Biochemist: Which surface of the target does this antibody Fv cover?

Structural biologist: A patch of strands and neighbouring loops on crystal protein ET79 from Fusarium. All the structures and binding changes we discuss are computed predictions, not observations.

Biochemist: Here are the sequences, numbered sequentially along each chain.

Target: MPARSTQITIENHTSQDFHGGHGGLDHGIWSENIPDTIPKGQSGTMRAESDGIMSGDQGYVIYTSAAGNLQFDFDNPYVGDNSYHPSVPNQFNVSSSGGDGNNCIITYTITEKLGHGHK

Starting Fv: VH: QVQLVQSGAEVKKPGASVKVSCKASGYTSRHDLDHWVRQAPGQGLEWMGRIRPYYGDTKYAPRLQDRVTMTRDTSTSTVYMELSSLRSEDTAVYYCARSNLEGLFNLKYWGQGTTVTVSS VL: DVVMTQSPLSLPVTLGQPASISCKSSQSLLHDEGLNILNWFQQRPGQSPRRLIYEASKRDSGVPDRFSGSGSGTDFTLKISRVEAEDVGVYYCMQALQAPVTFGQGTRLEIK

Computed backbone of the complex, before any changes:
């Protein structure tokens, strides 16, 4: 196993597809590439890992939806706590689970807010 | 290089609050942390806490968590440290310091310090 | 909290002679893969602290090579091979492995 790794799972529980998946790394490499699309009702998985000893993985993932952009910033440093900063359009809710440890999985669940006109 | 420039000296009465600013020049990444460290006259250094200026999340030293608040203004690249219910033992020089993406709390860049005097 | 203990607290040194400062931590500062999360700072009179050494032994840019750091786990040493007049000040060790970040009491270096 690498010294650090972060698997990101995005569960799309909305009525919208997430498109244009891309990202960048401040540190590390992608060991599983970012999917181009996460269709409505489905999940997407990607994985960053450290690129050397005594190093971390840090970066971001972006998708576009009809409601606006989704962005998932992550940091799994060599020293210090992991940190995660999701940003989603106002029409969506985001929740997360996991993400602790050197080789971790963070799962984001994206849902639509109550009270919007559902069809 | 990053430069940290702090607000000027303050004189306060016990029970008041003080708010010290620290303005950063240059780029602030989402991984930068701004720390506050104080030094009472003739004494050593005490870490008070830190804020991530990009996101605004904080962590405070347990001894001070009830009295310290850190905030930031992203439009001016400025972080603030506010200490309430001041006591004479809060008389100190207050420093801001920045750690970078190495993630090691390394405190490479320091402000010039702000003297806060608490006296009746 | 991790307690950092420096010795000596006062260190008079003759110009051109070596100086050695000890720092002991109440817990190991050795992180996974063998890195020690310990830093040394210099504070000259009237100035802000300046980082000298990070990761126990790595010299910061611009720090003269007469400064060296060593040690592992709980026992660390800062050495100055030949003390110069500009080295007068207080030296602090600092652990950054866990919050709260804590400092040693400081060692005052003076020219005798």
């Amino acid at each position: 196993m690498p010294a650090r790794s972060t698997q990101i799972t995005i569960e799309n529980h909305t009525s919208q597809d997430f498109h244009g998946g891309h990202g960048g790394l401040d540190h590390g490499i992608w060991s599983e590439n970012i999917p181009d699309t996460i269709p409505k009702g489905q999940s997407g998985t990607m994985r960053a890992e450290s690129d050397g000893i005594m190093s971390g993985d840090q970066g971001y993932v972006i998708y576009t939806s009809a409601a606006g952009n989704l962005q998932f910033d992550f940091d799994n440093p060599y020293v210090g706590d992991n940190s995660y900063h999701p940003s989603v359009p106002n029409q969506f809710n985001v929740s997360s689970s996991g993400g602790d440890g050197n080789n971790c999985i963070i799962t984001y669940t994206i849902t639509e807010k109550l009270g919007h006109g559902h069809k | 290089q990053v430069q940290l420039v702090q607000s000027g000296a303050e004189v306060k009465k016990p029970g008041a609050s003080v708010k010290v600013s620290c303005k950063a020049s240059g780029y602030t990444s989402r991984h930068d942390l701004d720390h506050w460290v104080r030094q009472a006259p003739g004494q050593g250094l005490e870490w008070m806490g830190r804020i991530r200026p990009y996101y605004g999340d904080t962590k405070y030293a347990p001894r001070l968590q009830d009295r310290v608040t850190m905030t930031r203004d992203t439009s001016t690249s400025t972080v603030y440290m506010e200490l309430s219910s001041l006591r004479s033992e809060d008389t100190a020089v207050y420093y801001c310091a920045r750690s970078n993406l190495e993630g090691l709390f390394n405190l490479k860049y320091w402000g010039q310090g702000t003297t806060v005097t608490v006296s009746s | 909290d991790v307690v950092m203990t420096q010795s000596p607290l006062s260190l008079p040194v003759t110009l051109g002679q070596p100086a050695s400062i000890s720092c002991k931590s109440s817990q190991s500062l050795l992180h996974d893969e063998g890195l020690n999360i310990l830093n040394w700072f210099q504070q000259r009179p009237g100035q802000s602290p300046r980082r000298l050494i990070y990761e126990a032994s790595k010299r910061d840019s611009g720090v003269p090579d007469r400064f060296s750091g060593s040690g592992s786990g709980t026992d660390f040493t800062l050495k100055i091979s030949r003390v110069e007049a500009e080295d007068v000040g207080v030296y602090y060790c600092m652990q950054a492995l866990q919050a709260p970040v804590t400092f040693g009491q400081g060692t005052r270096l003076e020219i005798k």

The starting Fv is our template until a variant beats it. Step one mutates heavy-chain tyrosine 55 to phenylalanine, leucine 101 to asparagine, glycine 103 to threonine and phenylalanine 105 to tyrosine. Is that an improvement in binding?

Structural biologist: Yes, a predicted improvement, and it becomes the template. Heavy-chain Phe55 loses a hydrogen bond to target Asp73 but still rests against that residue and His85. In the third heavy-chain loop, Asn101 hydrogen-bonds to target His27, Thr103 packs against target Val79, and Tyr105 grazes target Gly80. That loop probably fits better, though no single mutation can take the credit.

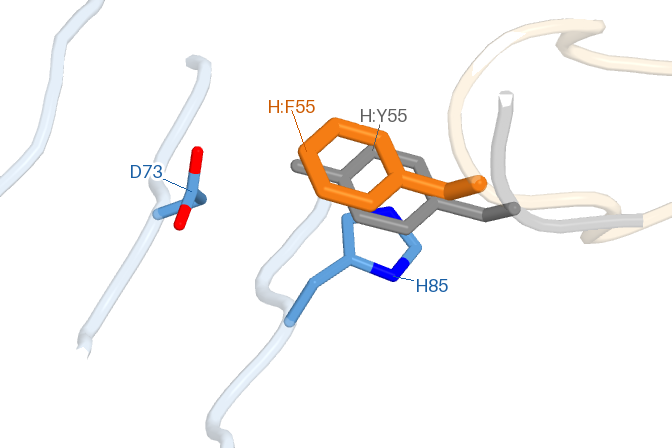
Heavy-chain tyrosine 55 to phenylalanine beside target Asp73 and His85, with the old side chain gray, the new one orange and the target blue. Only one of the repeated predictions is pictured each time, with dashes for its possible hydrogen bonds; the description keeps to bonds found in a majority of the models.

Biochemist: Is light-chain leucine 35 to asparagine bad news for binding?

Structural biologist: No, good news: predicted binding rises, and the mutation is kept. Leucine lies against target Met54 and Tyr78. Asparagine still meets the methionine and hydrogen-bonds to the tyrosine, while light-chain Glu33 trades some packing for a salt bridge with target Arg4. A small polar group seems to suit this spot.

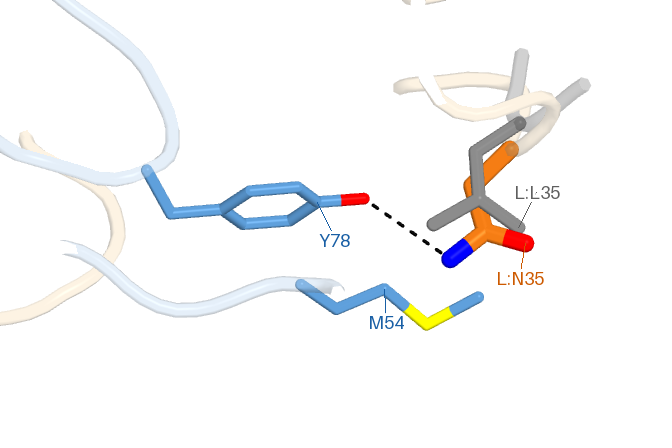
Light-chain leucine 35 to asparagine, with target Met54 and Tyr78.

Biochemist: Briefly: heavy-chain histidine 31 to glutamine, and binding?

Structural biologist: Improves it in the prediction, so it joins the template. The side chain leaves target Asp26, stays against Gln58 and Asp75, and hydrogen-bonds to Ser83. The flexible amide may settle onto these polar strands more easily than the ring does.

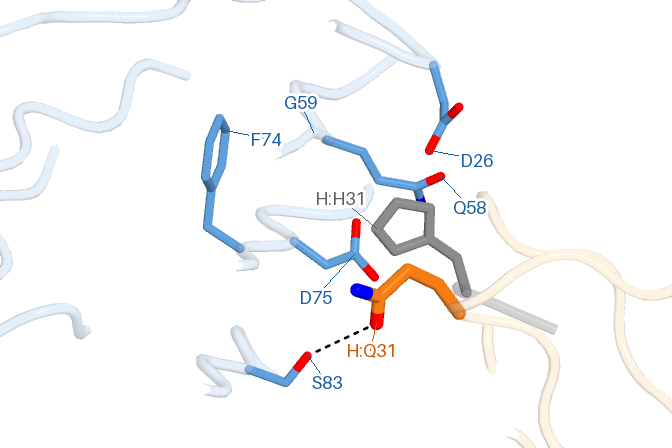
Heavy-chain histidine 31 to glutamine, with target Asp26, Gln58, Asp75 and Ser83.

Biochemist: Take heavy-chain phenylalanine 55 to valine and tyrosine 105 to arginine, with light-chain asparagine 35 to arginine and glutamate 55 to aspartate. Does that bind more tightly or more loosely than the template?

Structural biologist: Far more loosely, by prediction, so the template stands. The variant cannot be placed reliably on the target, leaving no contacts to explain the result.

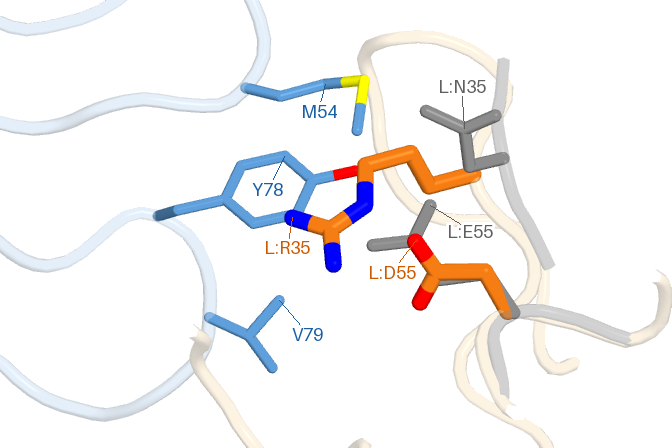
Light-chain asparagine 35 to arginine and glutamate 55 to aspartate, laid onto the template's pose near target Met54, Tyr78 and Val79.

Biochemist: Is binding diminished by heavy-chain asparagine 101 to lysine and threonine 103 to tryptophan, with light-chain histidine 31 to glutamine and glutamate 33 to isoleucine?

Structural biologist: Yes, predicted binding is greatly diminished, and none is kept. Heavy-chain Lys101 touches target His27 without the old hydrogen bond. Both light-chain positions let go of target Arg4, losing a hydrogen bond and a salt bridge. Heavy-chain Trp103 adds packing against target Tyr78, apparently too little to compensate.

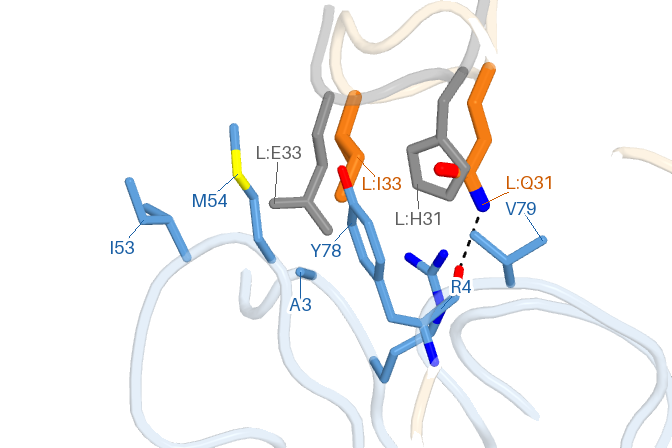
Light-chain glutamate 33 to isoleucine and histidine 31 to glutamine, with target Arg4, Met54 and Tyr78.

Biochemist: Do heavy-chain asparagine 101 to glycine and threonine 103 to leucine, plus light-chain histidine 31 to aspartate, represent an improvement?

Structural biologist: No, a large predicted regression, and the template stays. The replaced residues contact target His27, Val79, Arg4 and Tyr78, but the variant has no trustworthy modelled arrangement, so I cannot say which contacts fail.

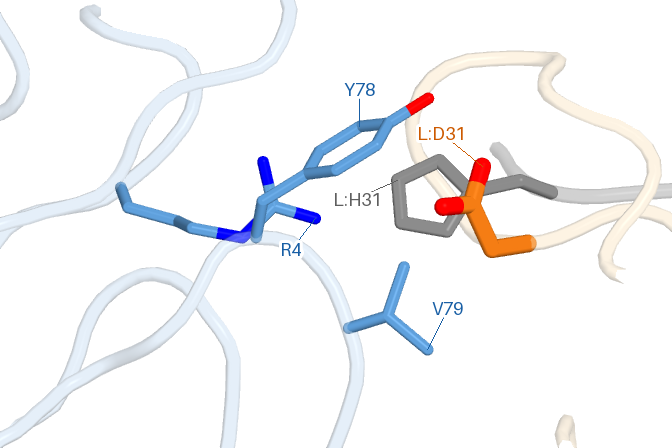
Light-chain histidine 31 to aspartate, laid onto the template's pose near target Arg4, Tyr78 and Val79.

Biochemist: The next step is heavy-chain glutamate 102 to glutamine and threonine 103 to tyrosine, with light-chain glutamate 55 to tryptophan. Bad news?

Structural biologist: No, computed binding rises, and all three carry forward. Heavy-chain Gln102 gives up several hydrogen bonds but keeps its backbone pairing with target Tyr78 and Val79. It also bonds to target Asp75, which a glutamate would tend to repel. Heavy-chain Tyr103 exchanges contact with target Val79 for Tyr78 and bonds to the Met54 backbone. Light-chain Trp55 covers target Met54 and Tyr78, which glutamate only skims. Burying that pair may help offset the loss of light-chain Glu33's salt bridge.

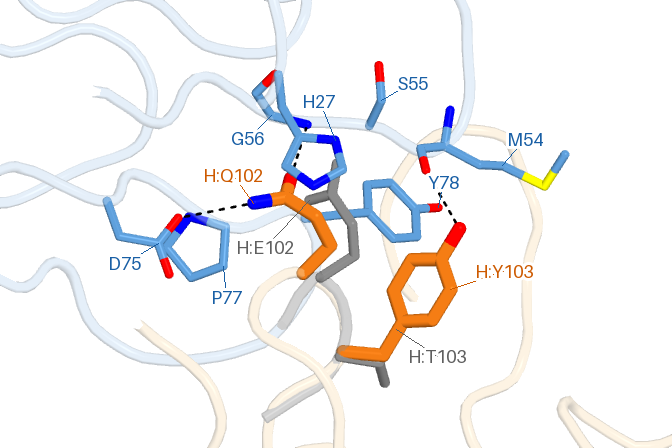
Heavy-chain glutamate 102 to glutamine and threonine 103 to tyrosine, with target His27, Met54, Asp75 and Tyr78.

Biochemist: In short, what do heavy-chain aspartate 57 to asparagine, asparagine 101 to serine and glutamine 102 to tyrosine, plus light-chain isoleucine 37 to leucine, do to binding?

Structural biologist: Impair it severely in the prediction, so they are dropped. Heavy-chain Asn57 loses the hydrogen bond to target His85. Heavy-chain Ser101 bonds to target Gln58 instead of His27, and heavy-chain Tyr102 to target His27 instead of Asp75 and Gly56. Light-chain Leu37 still meets target Val79, so I suspect the rearranged polar network.

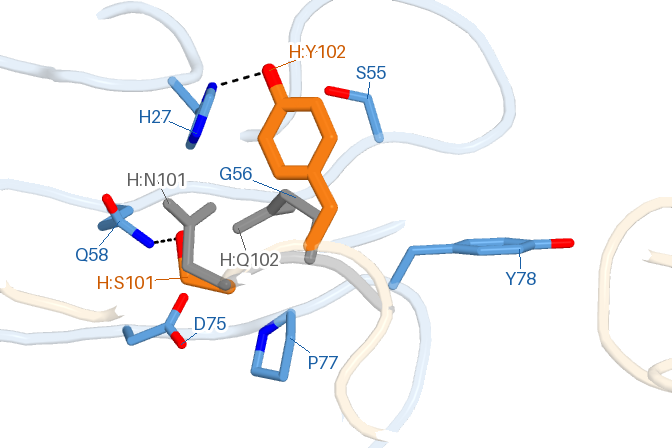
Heavy-chain glutamine 102 to tyrosine and asparagine 101 to serine, with target His27, Gly56, Gln58 and Asp75.

Biochemist: Would light-chain aspartate 32 to phenylalanine make binding tighter or looser?

Structural biologist: Much looser, as modelled, so aspartate stays. It forms a salt bridge with target Arg4, hydrogen-bonds to Asn102, and holds Tyr78 through packing and a backbone bond. Phenylalanine loses all that and merely leans on target Ala3. As a lone mutation, it argues that this site needs the small, charged side chain.

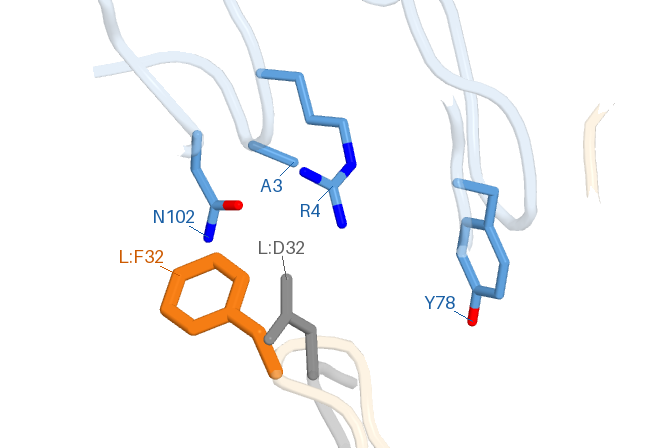
Light-chain aspartate 32 to phenylalanine, with target Ala3, Arg4, Tyr78 and Asn102.

Biochemist: Is binding diminished by heavy-chain serine 29 to isoleucine?

Structural biologist: No, it is predicted to be about the same, and the template is unchanged. Serine only brushes target Gln58, and isoleucine finds no lasting partner. Heavy-chain Gln31 shifts from target Gln58, Asp75 and Ser83 to Asp26, suggesting that its exact partners are negotiable.

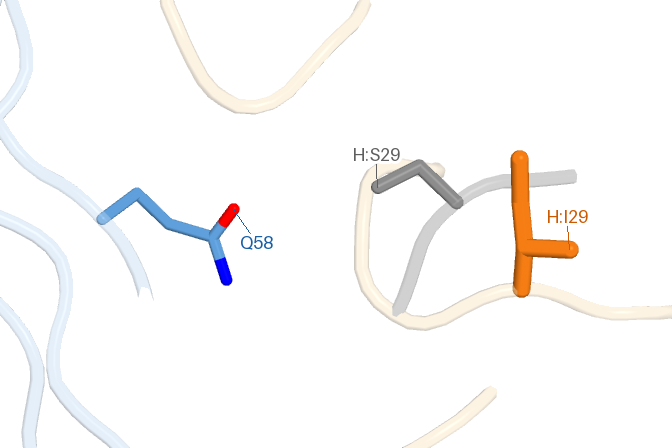
Heavy-chain serine 29 to isoleucine, with target Gln58.

Biochemist: Consider heavy-chain glutamine 31 to tyrosine and asparagine 101 to isoleucine, with light-chain asparagine 35 to tyrosine and tryptophan 55 to glutamate. An improvement?

Structural biologist: No, a steep predicted regression, and it is set aside. Heavy-chain Tyr31 gains contacts along the strands, but heavy-chain Ile101 loses the hydrogen bond to target His27. Both light-chain positions release target Tyr78, and light-chain Glu55 hardly reaches target Met54. The new contacts seemingly cannot replace the old ones.

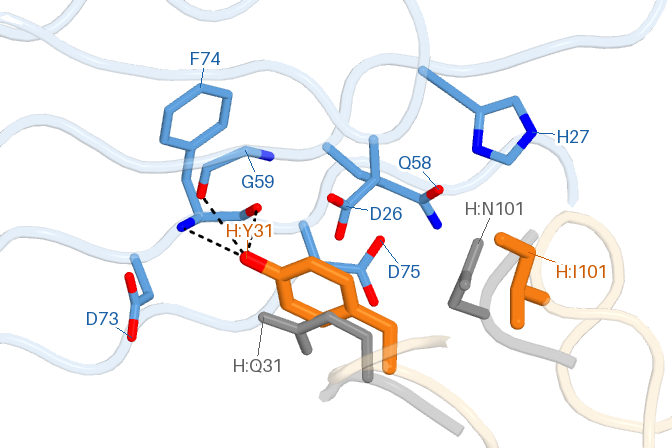
Heavy-chain glutamine 31 to tyrosine and asparagine 101 to isoleucine, with target Asp26, His27, Gln58, Phe74 and Asp75.

Biochemist: Frankly, is it bad news to mutate heavy-chain arginine 52 to tyrosine, phenylalanine 55 to threonine, lysine 59 to asparagine and tyrosine 103 to methionine?

Structural biologist: Yes, predicted binding suffers badly, so the template holds. Heavy-chain Tyr52 and Thr55 still contact the strands. However, neutral heavy-chain Asn59 loses the salt bridge to target Asp81, and heavy-chain Met103 only grazes target Met54 and Tyr78, where tyrosine bonds and packs. Either loss could contribute.

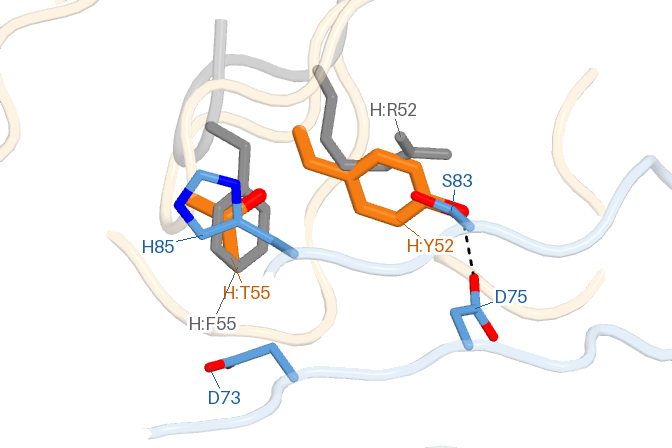
Heavy-chain arginine 52 to tyrosine and phenylalanine 55 to threonine, with target Asp73, Asp75, Ser83 and His85.

Biochemist: Briefly: heavy-chain leucine 104 to arginine?

Structural biologist: It sharply impairs predicted binding, and leucine stays. Both sit against target Pro77 and Gly80. Arginine gains a salt bridge to target Asp75 and a bond to the Asp81 backbone, but loses the backbone pairing with Val79. Heavy-chain Gln102 also loses its bond to target Asp75. The new charge pair probably comes at the price of unsettling the loop.

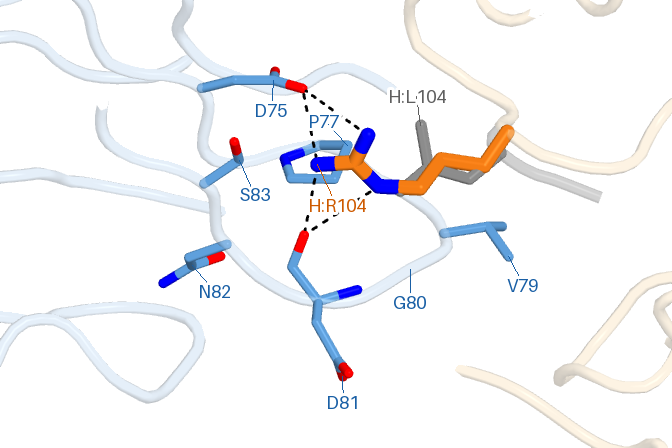
Heavy-chain leucine 104 to arginine, with target Asp75, Pro77, Val79, Gly80 and Asp81.

Biochemist: With heavy-chain asparagine 101 to leucine, glutamine 102 to glutamate and leucine 104 to glutamate, plus light-chain glutamate 33 to aspartate, is binding tighter or looser?

Structural biologist: Looser, by prediction, so this step is not kept. Heavy-chain Leu101 loses the bond to target His27, and heavy-chain Glu104 leaves target Pro77. Heavy-chain Glu102 gains hydrogen bonds but forfeits the one to target Asp75, while light-chain Asp33 moves from target Ile53 and Met54 to Tyr78. Extra negative charge near the target's aspartates may also hurt.

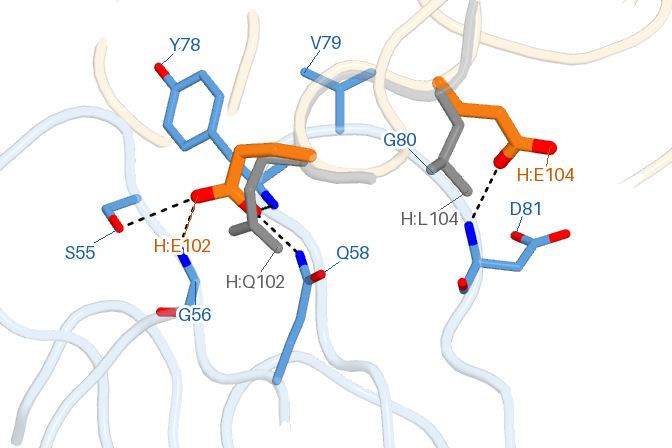
Heavy-chain glutamine 102 to glutamate and leucine 104 to glutamate, with target Ser55, Gln58, Tyr78, Val79 and Asp81.

Biochemist: Which design is best overall?

Structural biologist: The template from step seven, with a confidently modelled interface and far better predicted binding than the start. It carries heavy-chain Gln31, Phe55, Asn101, Gln102, Tyr103 and Tyr105, and light-chain Asn35 and Trp55.

Final Fv: VH: QVQLVQSGAEVKKPGASVKVSCKASGYTSRQDLDHWVRQAPGQGLEWMGRIRPYFGDTKYAPRLQDRVTMTRDTSTSTVYMELSSLRSEDTAVYYCARSNNQYLYNLKYWGQGTTVTVSS VL: DVVMTQSPLSLPVTLGQPASISCKSSQSLLHDEGNNILNWFQQRPGQSPRRLIYWASKRDSGVPDRFSGSGSGTDFTLKISRVEAEDVGVYYCMQALQAPVTFGQGTRLEIK

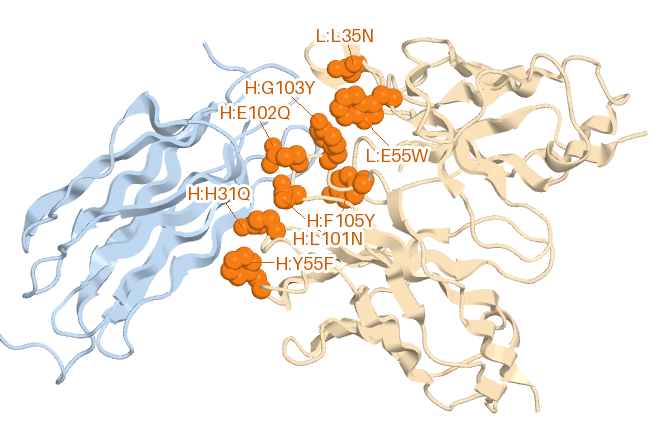
The whole final complex, with the target pale blue, the binder pale orange and side chains that differ from the start as orange spheres.

Biochemist: So what does this target want from a binder?

Structural biologist: The predictions favor a third heavy-chain loop that pairs its backbone with target Tyr78 and Val79. It should offer amides at 101 and 102 for target His27 and Asp75, and leucine at 104 against target Pro77. Around target Met54 and Tyr78, they favor a small amide at light-chain 35 and the rings of heavy-chain Tyr103 and light-chain Trp55, though neither ring is tested alone.

At the edges, they favor complementary charges: light-chain Asp32 for target Arg4 and, less certainly, heavy-chain Lys59 for target Asp81. Over the strands, they favor a flexible polar side chain at heavy-chain 31. The clearest things to avoid are a bulky hydrophobic residue at light-chain 32 and arginine at heavy-chain 104. More generally, distrust new contacts that displace the backbone pairing or the polar network around it.